# Substitutions in a minibinder against a bacterial pleckstrin homology domain protein

The target is a bacterial pleckstrin homology domain-containing protein, and the sequence used here may represent a single domain of it. Its binding site consists of an exposed β-strand edge, the adjoining sheet face, and nearby helices and loops.

Target sequence: MIDFSNGSVFKLSPCDMKDIAPAVAPLLVAGEQFVASFKGVRDFVVFTDKRLIAVNVQGITGKKRDFTSLPYSKVQAFSIETAGTFDLDAELDLWFSGLGKVRLEFRGNADIRQLGQMIATYVL

Starting sequence of the 65-residue binder: SRRRRRRWIHGLLVPLPDGGRRLEVGVFVNDADDRAERRRQRREQERAKRRFERRVERLLAAEAA

Predicted structure:
Amino acid sequence: MIDFSNGSVFKLSPCDMKDIAPAVAPLLVAGEQFVASFKGVRDFVVFTDKRLIAVNVQGITGKKRDFTSLPYSKVQAFSIETAGTFDLDAELDLWFSGLGKVRLEFRGNADIRQLGQMIATYVL
Amino acid sequence: SRRRRRRWIHGLLVPLPDGGRRLEVGVFVNDADDRAERRRQRREQERAKRRFERRVERLLAAEAA
């Protein structure tokens, strides 16, 4: 399980949606569309047009998975900070009503403008 | 090394009296060439971040009440 009391999922980089879509697709509601997917060490973060879905991969075989749904309608604030040349690394904080702060750390190929536009689009 | 460059983009959803929400957006960029100016802007950015985070925490606390 992703422990949001620590507030961080780290080393996320873009991944092929096919790597996680079979596990996530059954959870989607009518009309919900995949937007982007990211993979950390073992965990995934999937953005749809309605929510962020955190996928916590557990166990020695990786067959045990927990899913946490974080709807954009519950976001009160976001913060994106970049470092390094051409903003290749990014740190995203999202404050969710009823949950608190969730931190995502991106490595390589994270486009800060695209991330900001995506979040702003879906939180309104 | 160019790892000292920093950008900070942030947004806050502010409640309106009619029940709607307004998005406040802000941007800080610190890429000054001068070392002293970079330190000054970094301190200002950190102060702004703390004010922003306190404001967010106030809004979340008010919602929970």
């Amino acid at each position: 399980m992703i422990d949001f009391s620590n507030g961080s999922v780290f080393k996320l980089s873009p991944c092929d949606m096919k790597d996680i879509a079979p596990a996530v697709a059954p959870l989607l509601v009518a009309g919900e569309q995949f937007v982007a997917s990211f993979k950390g060490v073992r965990d995934f973060v999937v953005f749809t047009d309605k929510r962020l879905i955190a996928v916590n991969v557990q166990g020695i075989t990786g067959k045990k998975r927990d899913f946490t749904s974080l709807p954009y309608s519950k976001v009160q604030a976001f913060s994106i900070e970049t470092a390094g040349t051409f903003d290749l690394d990014a740190e995203l904080d999202l404050w969710f009503s009823g949950l608190g702060k969730v931190r995502l750390e991106f490595r390589g190929n994270a486009d800060i403008r695209q991330l900001g536009q995506m979040i702003a689009t879906y939180v309104l | 090394s160019r790892r000292r460059r920093r950008r900070w983009i942030h947004g806050l959803l502010v409640p309106l009296p009619d029940g709607g929400r307004r998005l406040e957006v802000g941007v800080f960029v610190n890429d000054a060439d001068d070392r002293a100016e970079r330190r000054r802007q970094r301190r200002e950015q950190e102060r702004a971040k703390r004010r922003f985070e306190r404001r967010v925490e106030r809004l979340l606390a008010a919602e929970a009440a």

In the starting complex, the binder's first strand pairs with the target's edge through backbone hydrogen bonds, from binder Arg7, Ile9, Gly11 and Leu13 to target Thr82, Ile80, Phe78 and Gln76, respectively. The binder's second strand reaches target Val123 and Leu124, while its helix lies across target Trp95.

Every structure here, and every gain, loss or tie, is computed rather than measured. Each design is made from the incumbent, meaning the best binder so far, and compared with it. Substitutions are always in the binder.

## 1. Positions 21, 53 and 59

The design with tryptophan in place of Arg21, alanine in place of Glu53 and phenylalanine in place of Leu59 is predicted to be a worse binder than the incumbent. On the second strand, Arg21 hydrogen-bonds to the backbone of target Val75 and Val123, whereas tryptophan only grazes Gln76. In the helix, Ala53 removes a negative charge near target Asp93 but gives up most of the contact with Trp95. Phe59 settles against target Gln76, while binder Leu13 loses its packing there. The lost hydrogen bonds are a plausible cause, although the three effects cannot be separated.

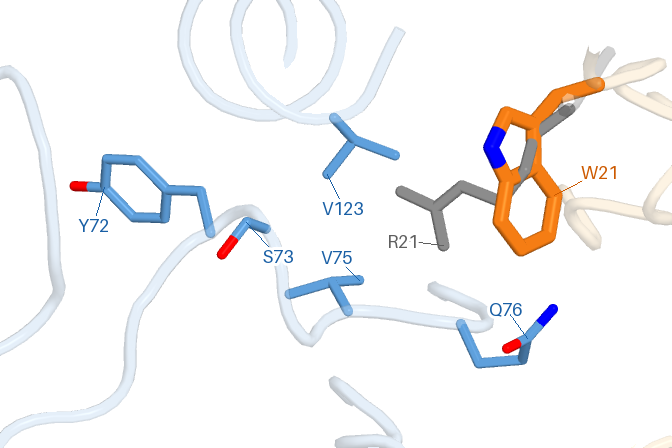
Tryptophan (orange) in place of binder Arg21 (gray), with target residues including Val75, Gln76 and Val123 in blue. Only one of the repeated predictions is pictured each time, with dashes for its possible hydrogen bonds; the description keeps to bonds found in a majority of the models.

## 2. Positions 3, 10 and 12

Applied together, glutamine in place of Arg3, valine in place of His10 and phenylalanine in place of Leu12 are predicted to be highly detrimental to binding. In the incumbent, loop residue Arg3 has no lasting partner, while His10 and Leu12 on the first strand rest against target Ser79 and Gln76. The new design cannot be placed reliably on the target, so its contacts offer no explanation.

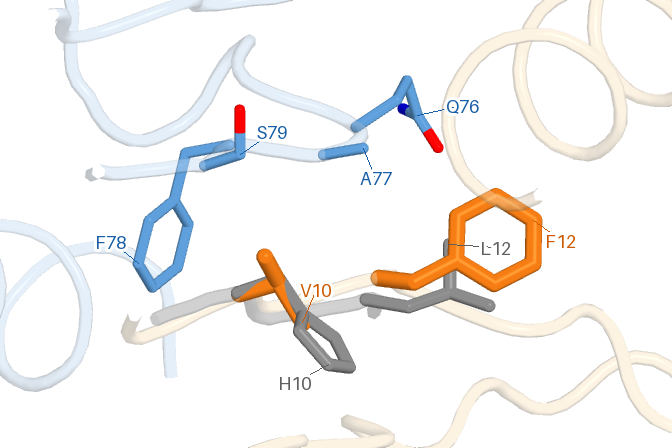
Valine in place of binder His10 and phenylalanine in place of Leu12, beside target Gln76 through Ser79.

## 3. Positions 7, 13 and 21

For the binder carrying glutamate in place of Arg7, asparagine in place of Leu13 and proline in place of Arg21, the modelled association is strongly disfavored relative to the incumbent. These strand positions originally supply a salt bridge to target Asp87, nonpolar contact with Val75 and Val123, and hydrogen bonds to the target backbone, respectively. No dependable complex emerges. Charge reversal, added polarity and a proline within a strand could each contribute.

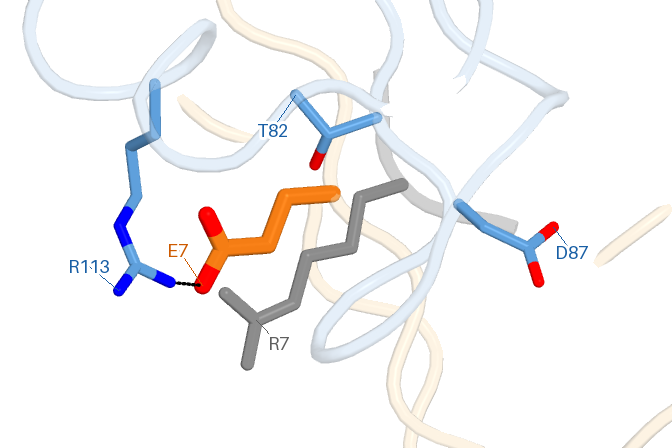
Glutamate in place of binder Arg7, with target Thr82, Asp87 and Arg113.

## 4. Position 13

Should histidine be adopted in place of Leu13, the target is expected to be held far more weakly. Leu13 sits at one end of the paired strand, with its side chain among target Val75, Gln76 and Val123. With histidine, the binding arrangement becomes uncertain. The likely inference is that this largely nonpolar patch suits an aliphatic side chain better than a polar ring.

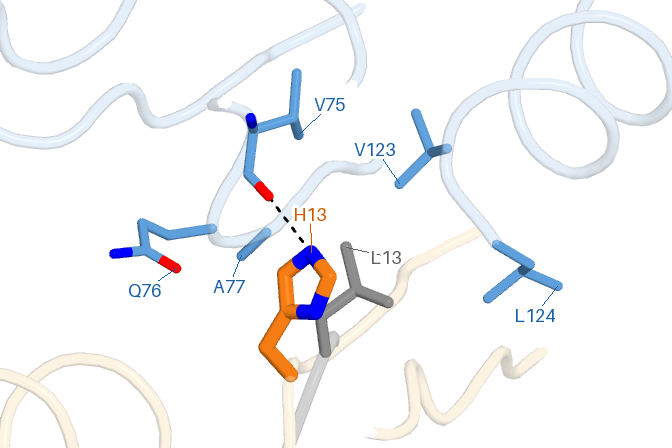
Histidine in place of binder Leu13, near target Val75, Gln76 and Val123.

## 5. Position 3

Once tyrosine is introduced in place of Arg3, the computed interaction persists essentially unaltered. Arginine in this N-terminal loop has no consistent contact, and tyrosine merely brushes target Gly84, as might be expected of a peripheral position. A salt bridge also appears between binder Lys49 and target Glu91, without evident benefit. The starting design remains the incumbent.

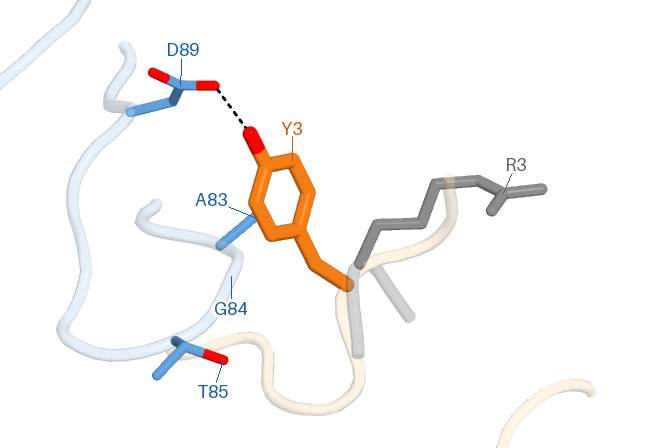
Tyrosine in place of binder Arg3, with target Ala83, Gly84, Thr85 and Asp89.

## 6. Position 21

The design with tyrosine in place of Arg21 is a worse predicted binder than the incumbent. Hydrogen bonds to the backbone of target Val75 and Val123 give way to a glancing contact with Gln76. New contacts from binder Arg5 to target Gly84 and from binder Arg6 to target Glu81 do not compensate. As with tryptophan in design 1, an aromatic ring seems unable to reproduce the way arginine's long, flexible side chain delivers hydrogen-bond donors to backbone carbonyls.

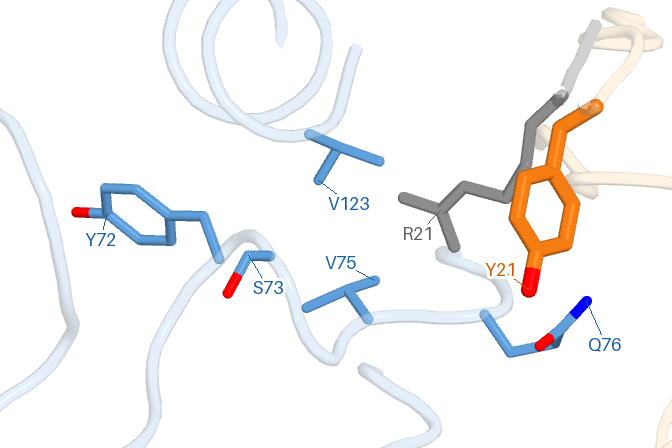
Tyrosine in place of binder Arg21, near target Ser73, Val75, Gln76 and Val123.

## 7. Position 25

Applied to this binder, leucine in place of Val25 is predicted to be beneficial for binding. Valine on the second strand makes no sustained contact with the target, whereas leucine lies against target Phe78. Its extra carbon probably provides the reach needed to cover the aromatic ring with nonpolar surface. This design becomes the incumbent, and Leu25 is carried forward.

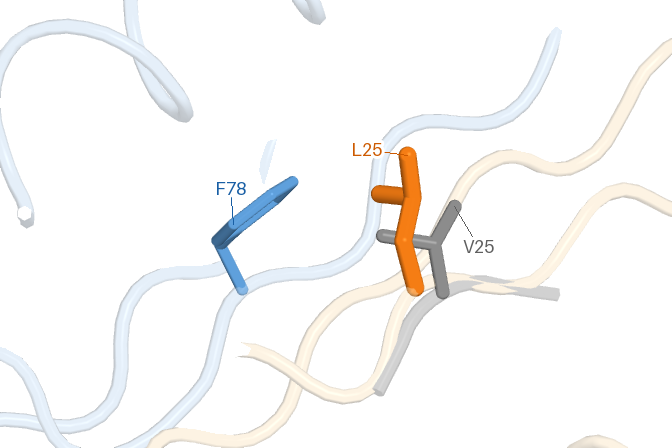
Leucine in place of binder Val25, with target Phe78.

## 8. Position 12

For the binder carrying proline in place of Leu12, the predicted association is heavily disfavored relative to the incumbent. Leu12 now only skims target Gln76 and Ala77, yet the proline design yields no trustworthy bound structure. The cause is probably in the backbone: proline lacks an amide hydrogen and may distort the strand between binder Gly11 and Leu13, both of which pair with the target.

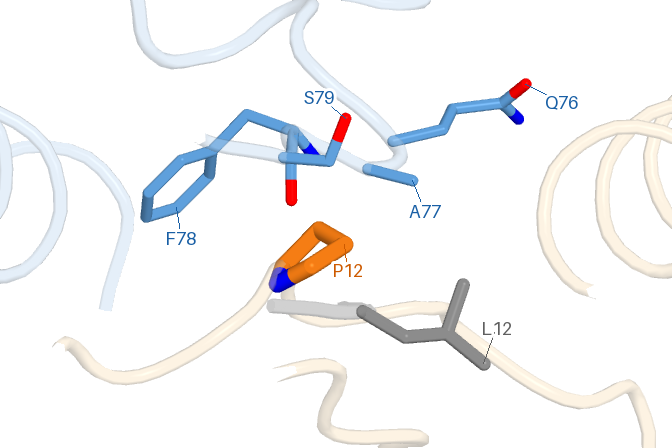
Proline in place of binder Leu12, alongside target Gln76 through Ser79.

## 9. Position 4

Should proline be adopted in place of Arg4, the target is predicted to be held about equally tightly. The binder's loop trades packing against target Leu88 for a faint contact with Asp87. Elsewhere, binder Arg6 gains a hydrogen bond to the backbone of target Thr82, and binder Lys49 a salt bridge to target Glu91. These changes may offset one another, and the proline is not kept.

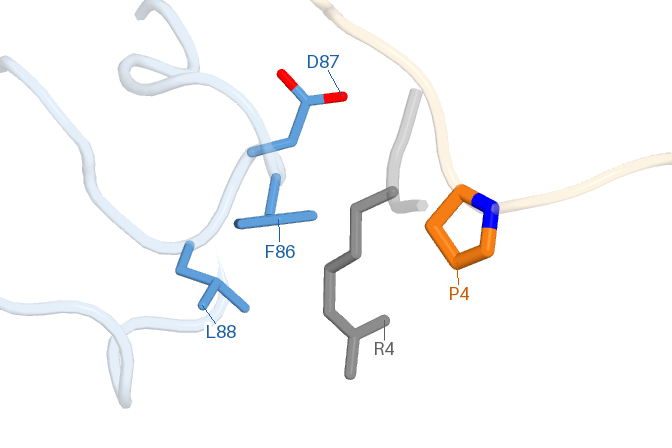
Proline in place of binder Arg4, with target Phe86, Asp87 and Leu88.

## 10. Positions 5, 7 and 53

Once proline in place of Arg5, isoleucine in place of Arg7 and leucine in place of Glu53 are introduced, the modelled interaction strengthens. Ile7 preserves the backbone bonding to target Thr82 and the contact with Ile112, adds packing against Thr82, and removes a positive charge near target Arg113. In the helix, Leu53 still covers target Trp95 but puts no negative charge beside Asp93, and binder Phe52 gains contact with target Ser79. Position 5, in the loop, remains marginal.

Relief of charge repulsion is a reasonable explanation, although no single substitution can be credited. All three pass into the new incumbent.

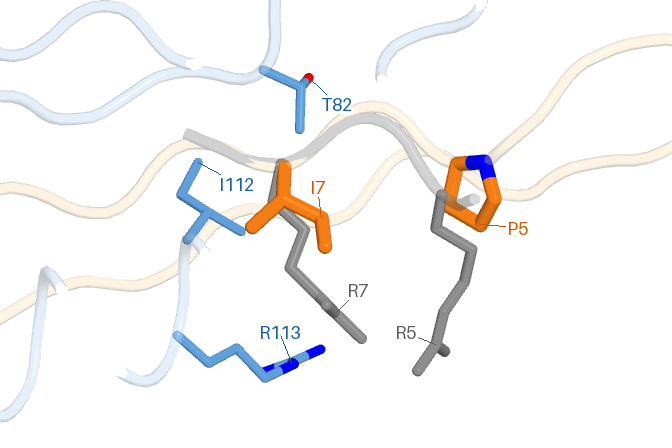
Isoleucine in place of binder Arg7 and proline in place of Arg5, with target Thr82, Ile112 and Arg113.

## 11. Position 65

The design with glutamine in place of Ala65 is computed to be about as good a binder as the incumbent. Neither residue engages the target consistently from the binder's C-terminus, which probably accounts for the tie. Ala65 stays.

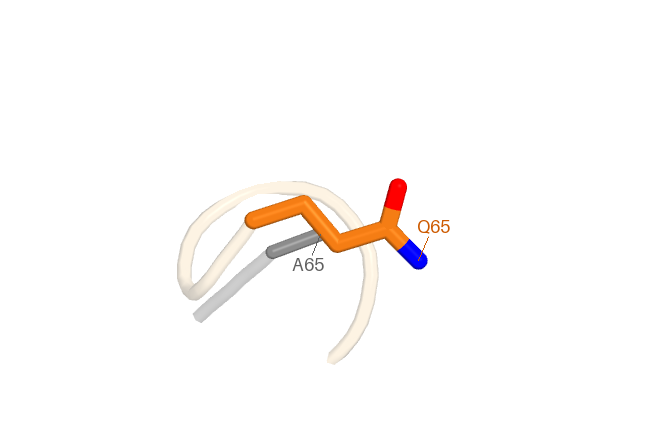
Glutamine in place of binder Ala65, with no target residue close enough to show.

## 12. Positions 6, 10 and 29

Applied together, leucine in place of Arg6, leucine in place of His10 and serine in place of Val29 are predicted to be severely detrimental. Leu6 meets target Thr82 but forfeits arginine's salt bridge and packing with Asp87. Leu10 sits more closely against target Ser79, and Ser29, on the second strand, loses a slight contact with target Arg113.

Binder Ile7 also stops packing against target Thr82, and binder Trp8 and Gln45 lose their hydrogen bonds to target Ser79 and Glu81. This suggests a disturbance along the paired strand, though its source is not isolated.

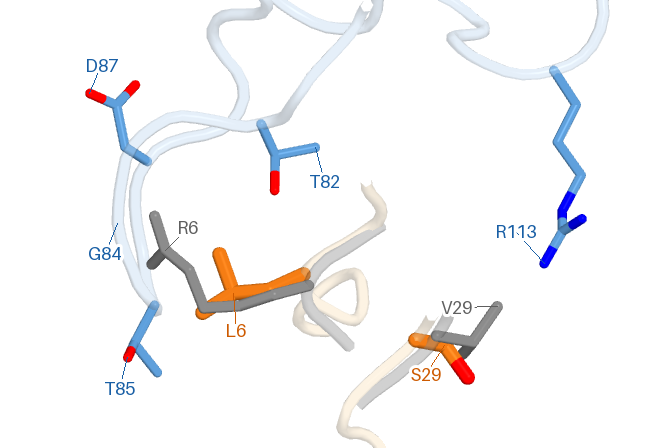
Leucine in place of binder Arg6 and serine in place of Val29, near target Thr82, Asp87 and Arg113.

## 13. Positions 5, 7 and 63

For the binder carrying arginine in place of Pro5, arginine in place of Ile7 and leucine in place of Glu63, the computed association is disfavored relative to the incumbent. Little changes at position 5. Arg7 keeps the backbone bonds but loses packing against target Thr82 and Ile112, and again brings positive charge near Arg113. In the helix, Leu63 exchanges a hydrogen bond and packing with target Ser97 for contact with Gln76. Binder Arg4 and Arg6 also lose their hold on target Leu88 and Asp87, respectively. The result fits a preference for isoleucine at position 7 without proving it.

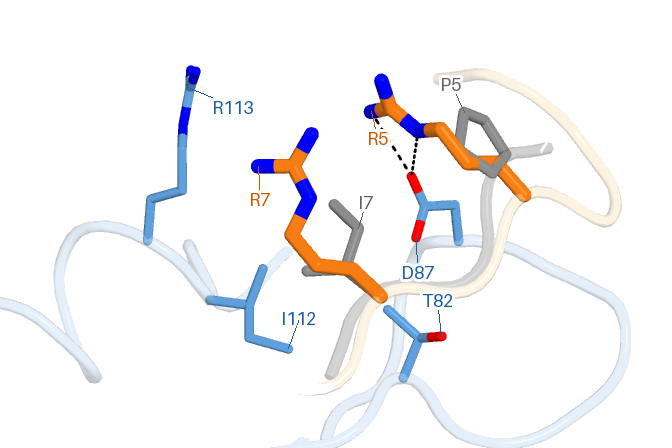
Arginine in place of both binder Ile7 and Pro5, with target Thr82, Asp87, Ile112 and Arg113.

## 14. Positions 7, 13 and 49

Should lysine in place of Ile7, arginine in place of Leu13 and histidine in place of Lys49 be adopted, the target is expected to be held much more weakly. Lys7 retains contact with target Ile112 but loses packing and a hydrogen bond at Thr82. His49 gives up the helix's salt bridge to target Glu81, and the bridge from binder Arg6 to target Asp87 also disappears.

Arg13 keeps leucine's contacts and adds hydrogen bonds to the backbone of target Val75 and Val123, while binder Arg21 shifts a hydrogen bond from target Ser73 to Gln76. The lost salt bridges, or the crowding of both arginines at one site, may outweigh these additions.

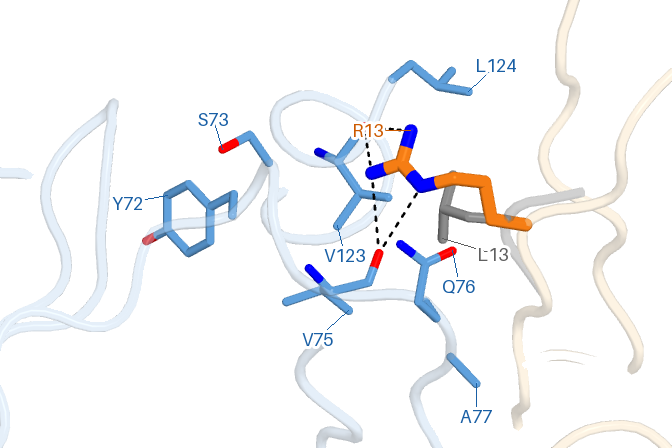
Arginine in place of binder Leu13, near target Ser73, Val75, Gln76 and Val123.

## 15. Position 4

Once proline is introduced in place of Arg4, this time beside Pro5, the predicted interaction remains much the same. Arginine rests against target Asp87 and Leu88, and proline retains the Leu88 contact. Together with design 9, this suggests that arginine is dispensable here, but the incumbent is unchanged.

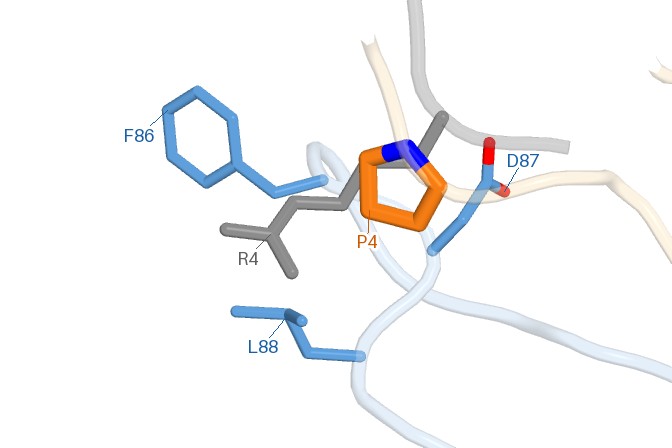
Proline in place of binder Arg4, beside target Phe86, Asp87 and Leu88.

## 16. Position 8

The design with phenylalanine in place of Trp8 is predicted to bind about as well as the incumbent. On the first strand, either ring lies against target Glu81, but phenylalanine cannot donate the hydrogen bond to Ser79. Binder Glu46 also ends up near the like-charged target Glu81. The hydrogen bond appears to add little as long as an aromatic ring remains. Trp8 is retained.

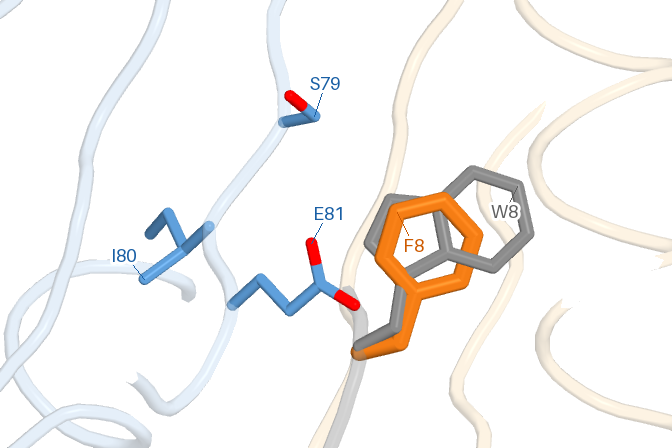
Phenylalanine in place of binder Trp8, with target Ser79, Ile80 and Glu81.

## 17. Position 9

Applied to this binder, aspartate in place of Ile9 is predicted to be strongly detrimental. The backbone pairing with target Ile80 survives, but side-chain contact with Ile112 and Gly116 on the target helix is lost. Binder Arg6 releases target Asp87, binder Ile7 loses its packing against target Thr82, and binder Glu46 approaches target Glu81. A short, charged side chain is probably costly to strip of water in this nonpolar setting, and the substitution is discarded.

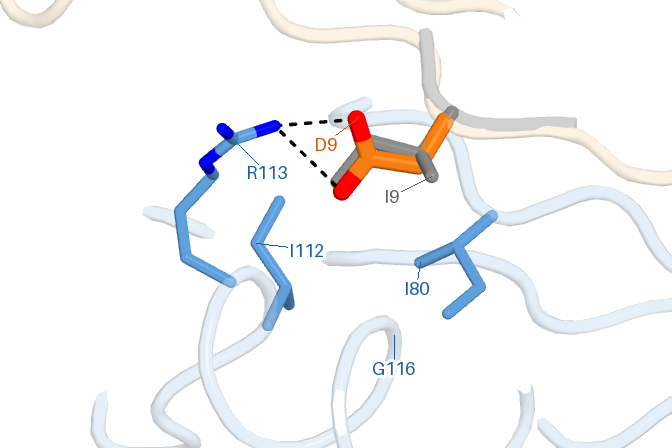
Aspartate in place of binder Ile9, with target Ile80, Ile112, Arg113 and Gly116.

## 18. Positions 12, 13 and 21

For the binder carrying glycine in place of Leu12, tyrosine in place of Leu13 and glutamate in place of Arg21, the modelled association is greatly disfavored relative to the incumbent. Gly12 keeps the same light contacts, though it may loosen the strand. Tyr13 holds the backbone pairing but no longer nestles against target Gln76 and Val123. Glu21, whose carboxylate cannot donate hydrogen bonds, loses the links to target Ser73, Val75 and Val123.

Neighboring contacts rearrange as well. Binder Leu23 and Leu25 leave target Phe78, and Leu23 also leaves Ala120, while binder Ile9, His10 and Leu25 gain contact with target Ile80, Ser79 and Leu124, respectively. Any of the three substitutions could contribute, and none is kept.

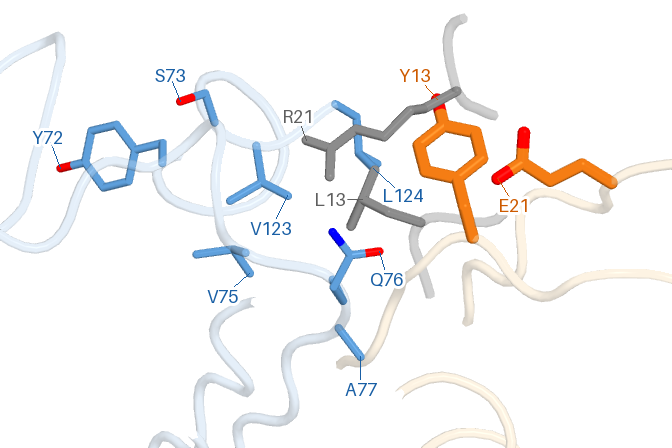
Tyrosine in place of binder Leu13 and glutamate in place of Arg21, near target Ser73, Val75, Gln76 and Val123.

## The resulting binder and the target's preferences

Design 10 is the best overall, with a confidently modelled interface and far better predicted binding than the start. It carries proline in place of Arg5, isoleucine in place of Arg7, leucine in place of Val25 and leucine in place of Glu53.

Final sequence: SRRRPRIWIHGLLVPLPDGGRRLELGVFVNDADDRAERRRQRREQERAKRRFLRRVERLLAAEAA

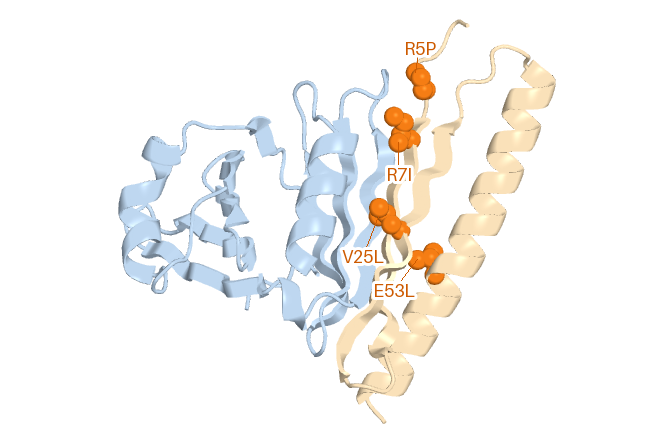
The whole final complex, with the target in pale blue, the binder in pale orange and the side chains that differ from the start as orange spheres.

The predictions favor a binder strand that pairs with target Gln76 through Thr82, using the backbone at positions 7, 9, 11 and 13, and is reinforced by aliphatic side chains. Single substitutions support binder Ile9 against target Ile112 and Gly116, Leu13 against target Gln76 and Val123, and Leu25 against target Phe78. They also support arginine at binder position 21 as a hydrogen-bond donor to the target backbone.

Combined substitutions suggest, less firmly, nonpolar side chains at binder positions 7 and 53, near target Arg113 and Asp93, and positive ones at 6 and 49, opposite target Asp87 and Glu81. The best design also covers target Trp95 with binder Phe52, Val56 and Leu60, although these positions are untested. Binder positions 3, 4, 8 and 65 tolerate the substitutions tried.

The predictions disfavor proline at binder position 12 in the paired strand, aspartate at 9, histidine at 13 and an aromatic ring at 21. Every design that replaces Leu13 or Arg21 fares worse, even when it gains new contacts.